# Changing a minibinder against the resolvase RuvC

The target is RuvC from a bacterium of the Terrabacteria group, an enzyme that cuts Holliday junctions in DNA. The binding site is a largely hydrophobic helix face, with a few polar and charged side chains, and the loop leading into it.

Target sequence: MILAIDPGNKESAFVVVENDLDKVLKKGKVSNDELMDIIRNLPRHDIDHIAIEMIASYGMAVGATVFDTCVWIGQFKLMCQTIFDKDPTLIYRKDEKMCLCHSMRAKDSNIRQALIDRFGGVGTKKDPGYFYGFKKDIWSAMAVAVAFHDLYLAKDQFGLI

Starting binder, 74 residues in three helices: SSIEELEKEYIERHKAILRDIINRVADEAAKFIKNNPDKYLADPEKEREKVKKKGYKKRDKHIKELEEEFARRR

All structures and binding effects here are model predictions, so experiments might show something different. Each mutant is made from, and compared with, the reference: the best design so far, initially the starting binder. Changes carry forward only when a mutant becomes the reference.

## 1. D27P and Y40H

In summary, D27P with Y40H is a predicted setback. In the reference, D27 on helix 1 forms a salt bridge with target K77, and Y40 on helix 2 hydrogen-bonds to target Q75. The mutant cannot be placed reliably, but both links may suffer, and proline tends to disrupt helices.

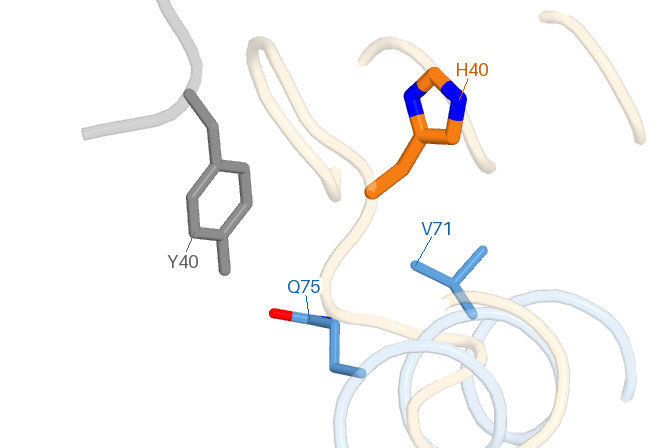
Y40H, overlaid on the reference pose, with the old side chain gray, the new one orange, and target V71 and Q75 blue. In every panel, a dashed line is a polar contact in that particular model; the text counts only contacts that most of the models share.

## 2. S2D

With S2D, binding is expected to stay level with the reference. Neither serine nor aspartate at this loop position makes lasting contact with the target.

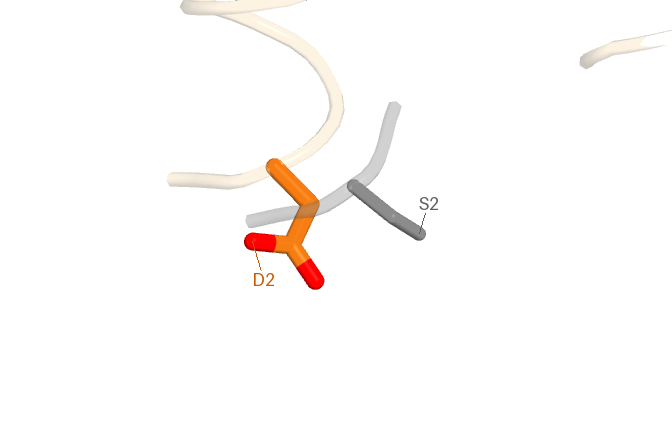
S2D, with no target residue near enough to draw.

## 3. I22A and R48N

I22A and R48N leave the binder's predicted hold looser. I22, on helix 1, nestles among target I55, A56, S57, V62, V66 and C70, while R48, on helix 3, lies against target V71 and W72. The new pose is uncertain, and either shorter side chain could give up packing.

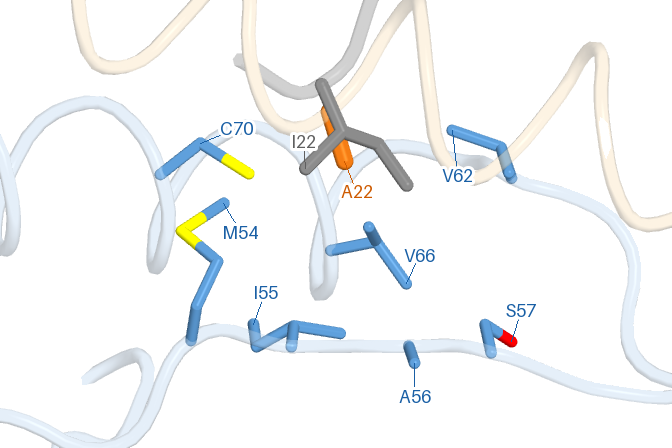
I22A among target I55, V62, V66 and C70.

## 4. K52H

K52H leaves predicted binding about as it is. On helix 3, histidine replaces lysine's salt bridge to target D68 with a hydrogen bond, stays against target F67 and reaches target A64. Binder I21 and R48 lose contact with target F67 and W72, respectively. The salt bridge thus appears replaceable.

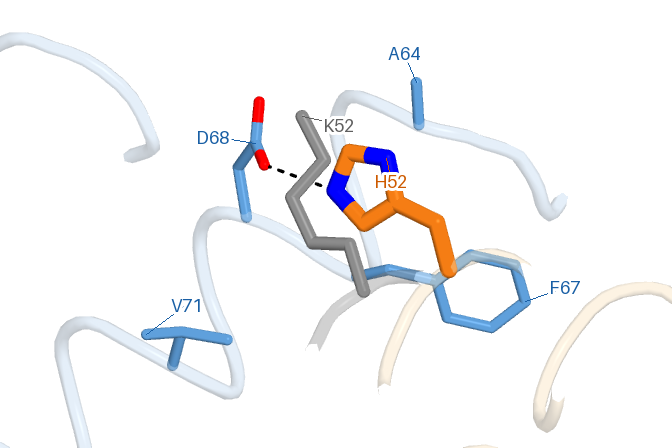
K52H beside target A64, F67, D68 and V71.

## 5. L18I and I21T

Under L18I and I21T, predicted affinity moves downward. These helix 1 residues originally touch target V62 and F67, respectively. No dependable pose emerges, but isoleucine's branching may fit less well, or the smaller, polar threonine may be a poor partner for an aromatic ring.

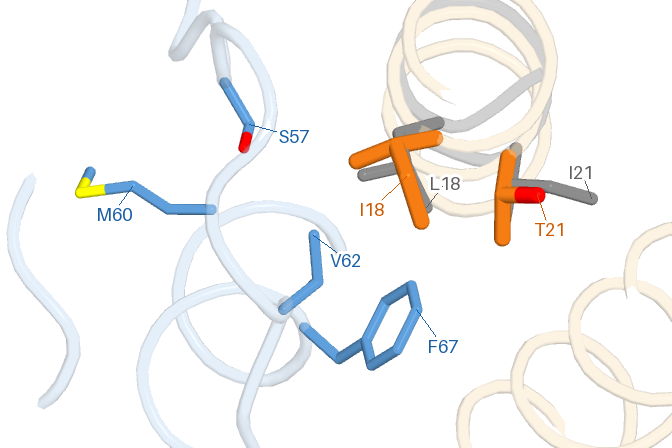
L18I and I21T near target S57, M60, V62 and F67.

## 6. I22E and V25G

The computed verdict on I22E with V25G is a setback. I22 occupies a hydrophobic patch, and V25, one turn along, meets target F67 and C70. The new contacts are unresolved; burying a charge could be costly, as could glycine's flexibility and lack of a side chain.

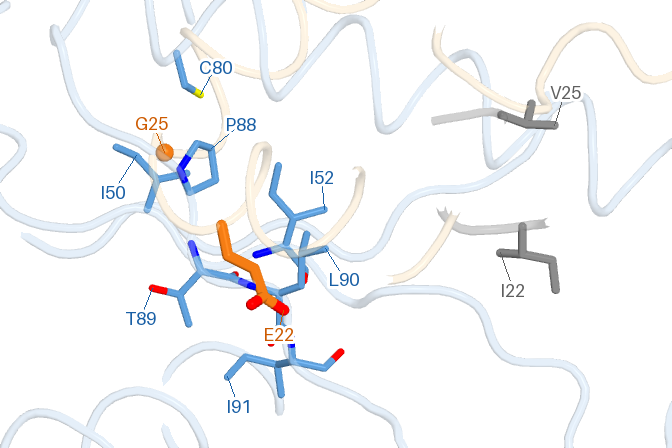
I22E and V25G, overlaid on the reference pose, with target I50, I52, C80 and L90.

## 7. R59K

Once R59K is made, binding is expected to decrease. R59, on helix 3, rests against target F67 and hydrogen-bonds to the backbone of target V62. Lysine keeps the charge, so shape or hydrogen bonding probably makes the difference, though its placement is uncertain.

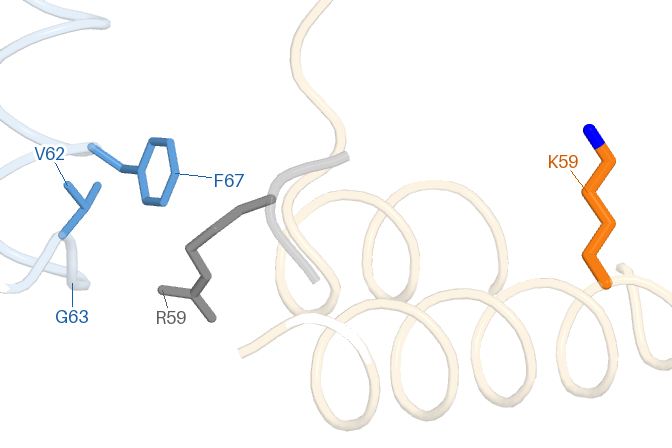
R59K, overlaid on the reference pose, near target V62, G63 and F67.

## 8. I22R and R48Y

I22R and R48Y loosen the modelled hold. Arginine may be ill suited to the nonpolar surroundings of binder I22, or tyrosine may fit badly where R48 meets target V71 and W72. Without a trustworthy pose, both remain guesses.

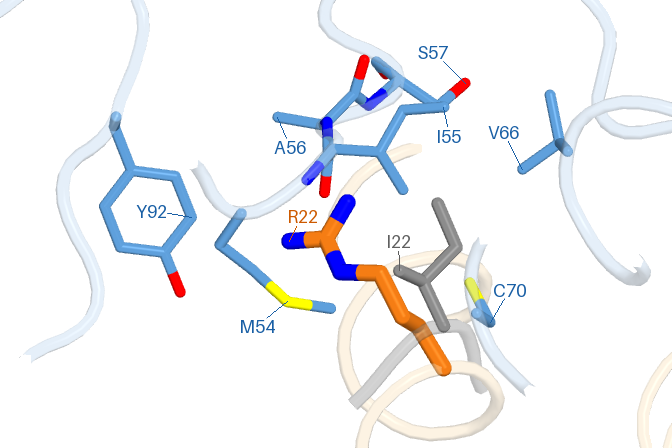
I22R, overlaid on the reference pose, among target I55, V66, C70 and Y92.

## 9. R48K and Y56F

What R48K and Y56F do to predicted binding is leave it much the same. Y56, on helix 3, contacts target G63, A64 and F67 and hydrogen-bonds to the A64 backbone. Phenylalanine cannot make that bond, suggesting it is dispensable, while lysine preserves R48's charge. The mutant's own contacts are unclear.

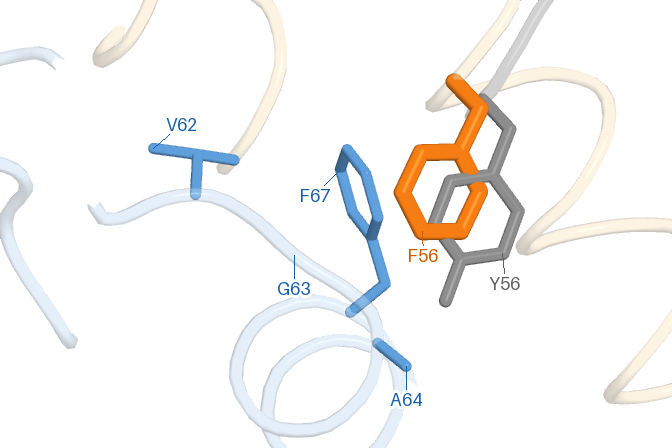
Y56F beside target V62, G63, A64 and F67.

## 10. L18Y and A26E

Under L18Y and A26E, computed affinity falls. L18 touches target V62, and A26, also on helix 1, sits against target C70 and I73. The pose is unsettled, but glutamate may be too large or too charged there, and tyrosine's bulk could also contribute.

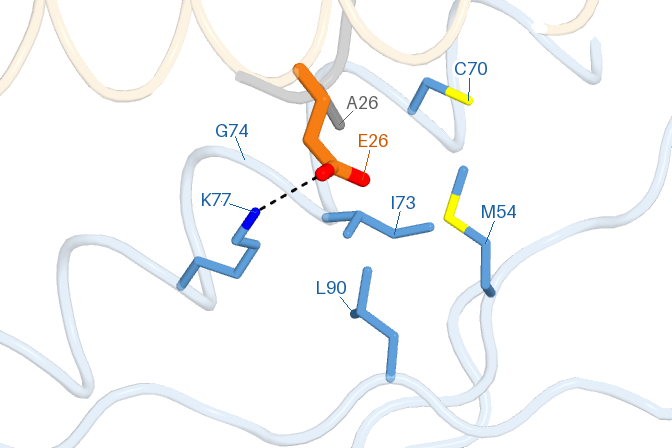
A26E near target C70, I73, G74 and K77.

## 11. I22V and A29K

I22V with A29K amounts to a predicted setback. Valine offers the hydrophobic patch less surface than I22, while lysine brings a charge to where A29, on helix 1, meets target V71. Either could be responsible, and the mutant's placement is doubtful.

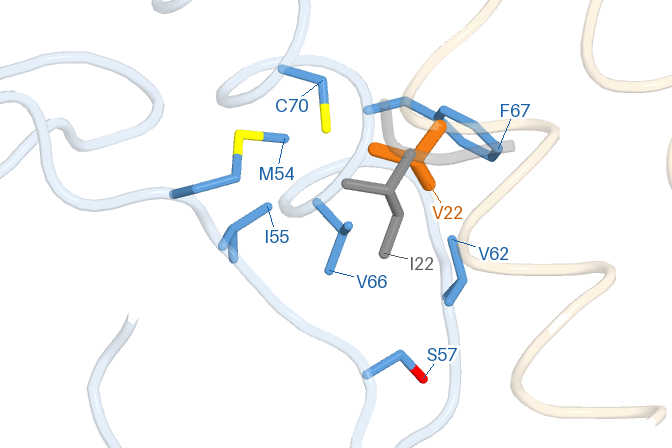
I22V, overlaid on the reference pose, among target I55, V62, V66 and C70.

## 12. A26S

With A26S in place, binding is expected to stay level. Serine is probably small enough for alanine's space beside target C70 and I73, although no firm pose confirms this.

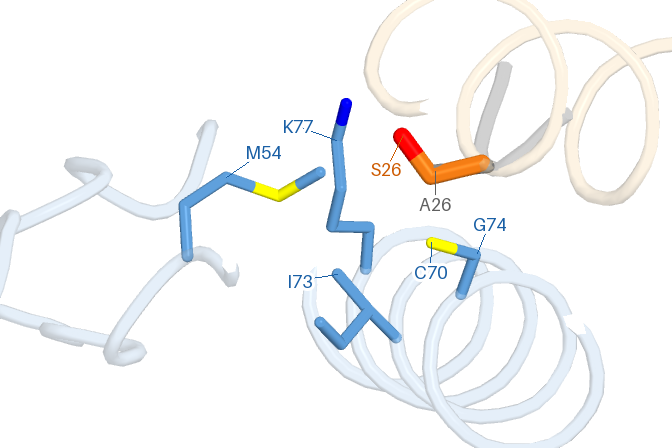
A26S near target C70, I73 and G74.

## 13. R19M

R19M leaves the predicted hold about as it was. R19, on helix 1, only grazes target Y58, so there may be little to lose. Where the methionine lies is uncertain.

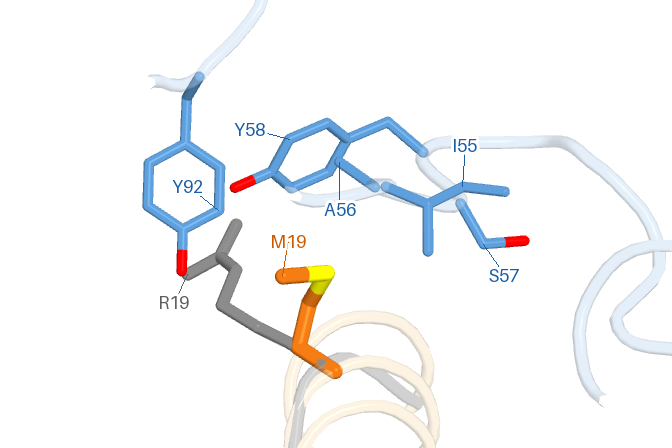
R19M near target S57, Y58 and Y92.

## 14. A29M

What A29M does to predicted binding is strengthen it. Both side chains contact target V71, but the longer, flexible methionine plausibly covers this nonpolar surface more fully. Nearby, binder K52 gains contact with V71 as binder V51 loses it. This mutant becomes the reference.

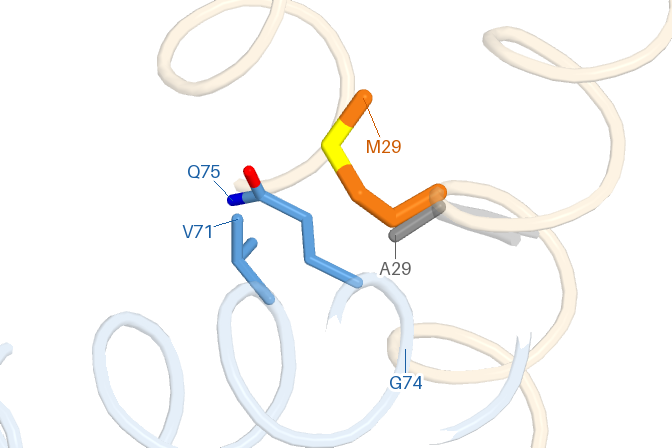
A29M beside target V71, G74 and Q75.

## 15. I11W and I33N

Under I11W and I33N, predicted affinity drops sharply. Both lie on helix 1, where I11 has no steady target partner and I33 leans on target Q75 and L78. Lost hydrophobic packing at binder position 33 is the likelier cause, but the changes are not separated and the pose is unreliable.

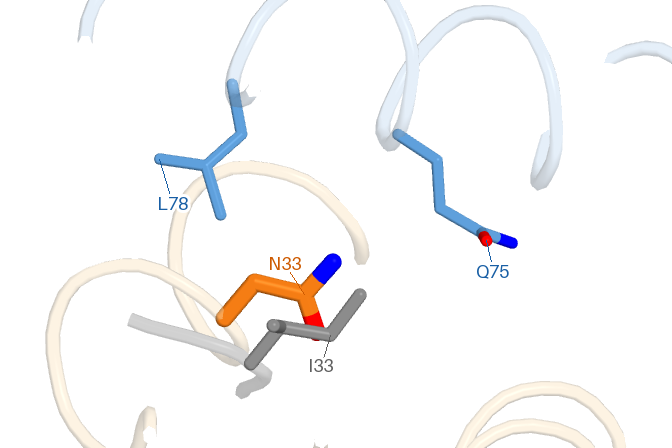
I33N beside target Q75 and L78.

## 16. I22Y and Y56R

In summary, I22Y with Y56R is a large predicted improvement. Y22 keeps contact with target I55, V66 and C70, trades A56 and V62 for F67, and hydrogen-bonds to the backbone of target S57. Its ring and hydroxyl may suit a hydrophobic patch edged by exposed backbone. R56 retains target F67 but loses G63 and A64.

Elsewhere, binder N23 now touches target M54 and hydrogen-bonds to target Y92, and binder L18 shifts from target V62 to Y58. Binder E49 is no longer near the like-charged target D68, while binder R59 loses its backbone hydrogen bond. Neither change can take sole credit, and both enter the reference.

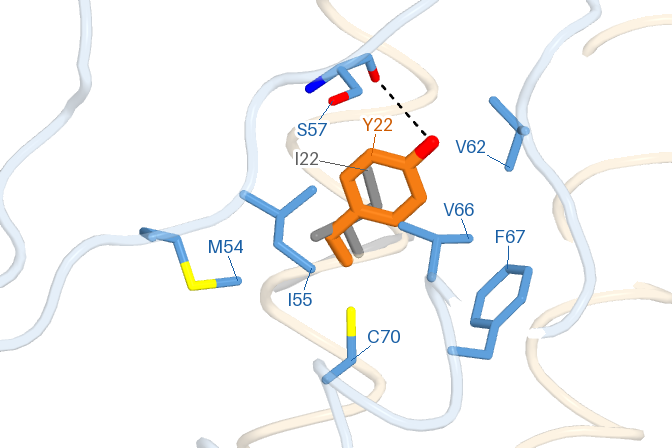
I22Y among target I55, S57, V66, F67 and C70.

## 17. N23H and R59M

Once N23H and R59M are added, binding is expected to increase. H23, on helix 1, preserves asparagine's contact with target M54 and hydrogen bond to target Y92. M59 keeps target F67 and adds V62. With arginine's hydrogen bond already gone, a nonpolar side chain may suit this spot, though its share of the gain is unknown.

Binder H14 and L18 also gain contact with target M60 and V62, respectively, while binder E49 returns near target D68. This mutant becomes the reference.

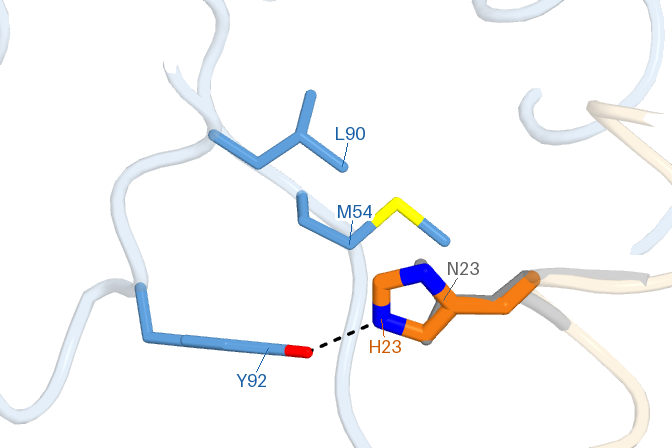
N23H beside target M54, L90 and Y92.

## 18. D38E and D60E

D38E and D60E leave the computed hold essentially unchanged. These positions, on helices 2 and 3, keep their charge and make no sustained target contact before or after.

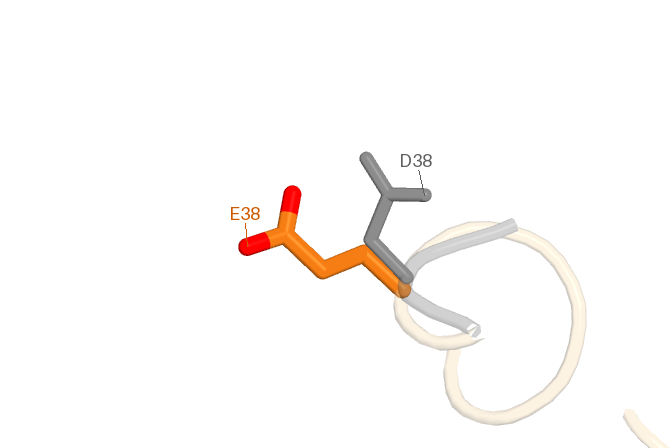
D38E, with no target residue near enough to draw.

## 19. H14K and M29L

H14K and M29L weaken predicted binding. On helix 1, H14 lies against target M60, which K14 merely brushes. L29 keeps methionine's contact with target V71 and adds Q75. Poorer packing at target M60 is a plausible cause, though leucine's branched shape could also matter.

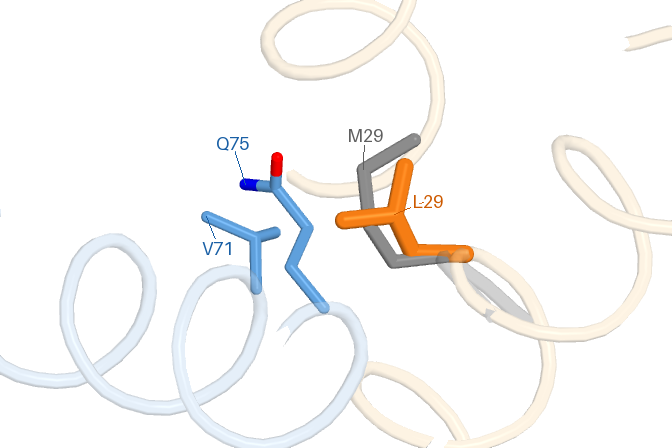
M29L beside target V71 and Q75.

## The final design and what this target wants

The best design is mutant 17, which carries I22Y, N23H, A29M, Y56R and R59M. It is predicted to bind far better than the starting binder, and its interface is modelled with confidence.

Final sequence: SSIEELEKEYIERHKAILRDIYHRVADEMAKFIKNNPDKYLADPEKEREKVKKKGRKKMDKHIKELEEEFARRR

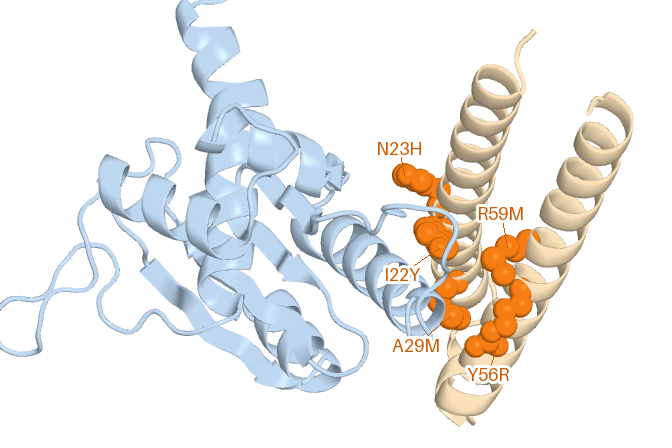
The final complex, with the target pale blue, the binder pale orange, and side chains that differ from the start as orange spheres.

The predictions favor a largely hydrophobic face on binder helix 1. Y22 sits among target I55, A56, V66, F67 and C70, although its hydrogen bond to target S57 is absent from the final model. Binder I21 and V25 help cover target F67, and binder I33 meets target Q75 and L78. Methionine at binder position 29, against target V71, is the only gain traced to a single change, while position 26 accepts a small alanine or serine.

At the target loop, the favored design sets binder H14 and L18 against M60, and binder M59 against V62. Polar links border this core: binder H23, D27, Y40 and K52 pair with target Y92, K77, Q75 and D68, respectively.

The predictions argue against lysine at binder position 59. Less certainly, because these changes come in pairs, they disfavor small or charged residues at 22, charges at 14, 26 or 29, polar residues at 21 or 33, and proline or glycine within helix 1.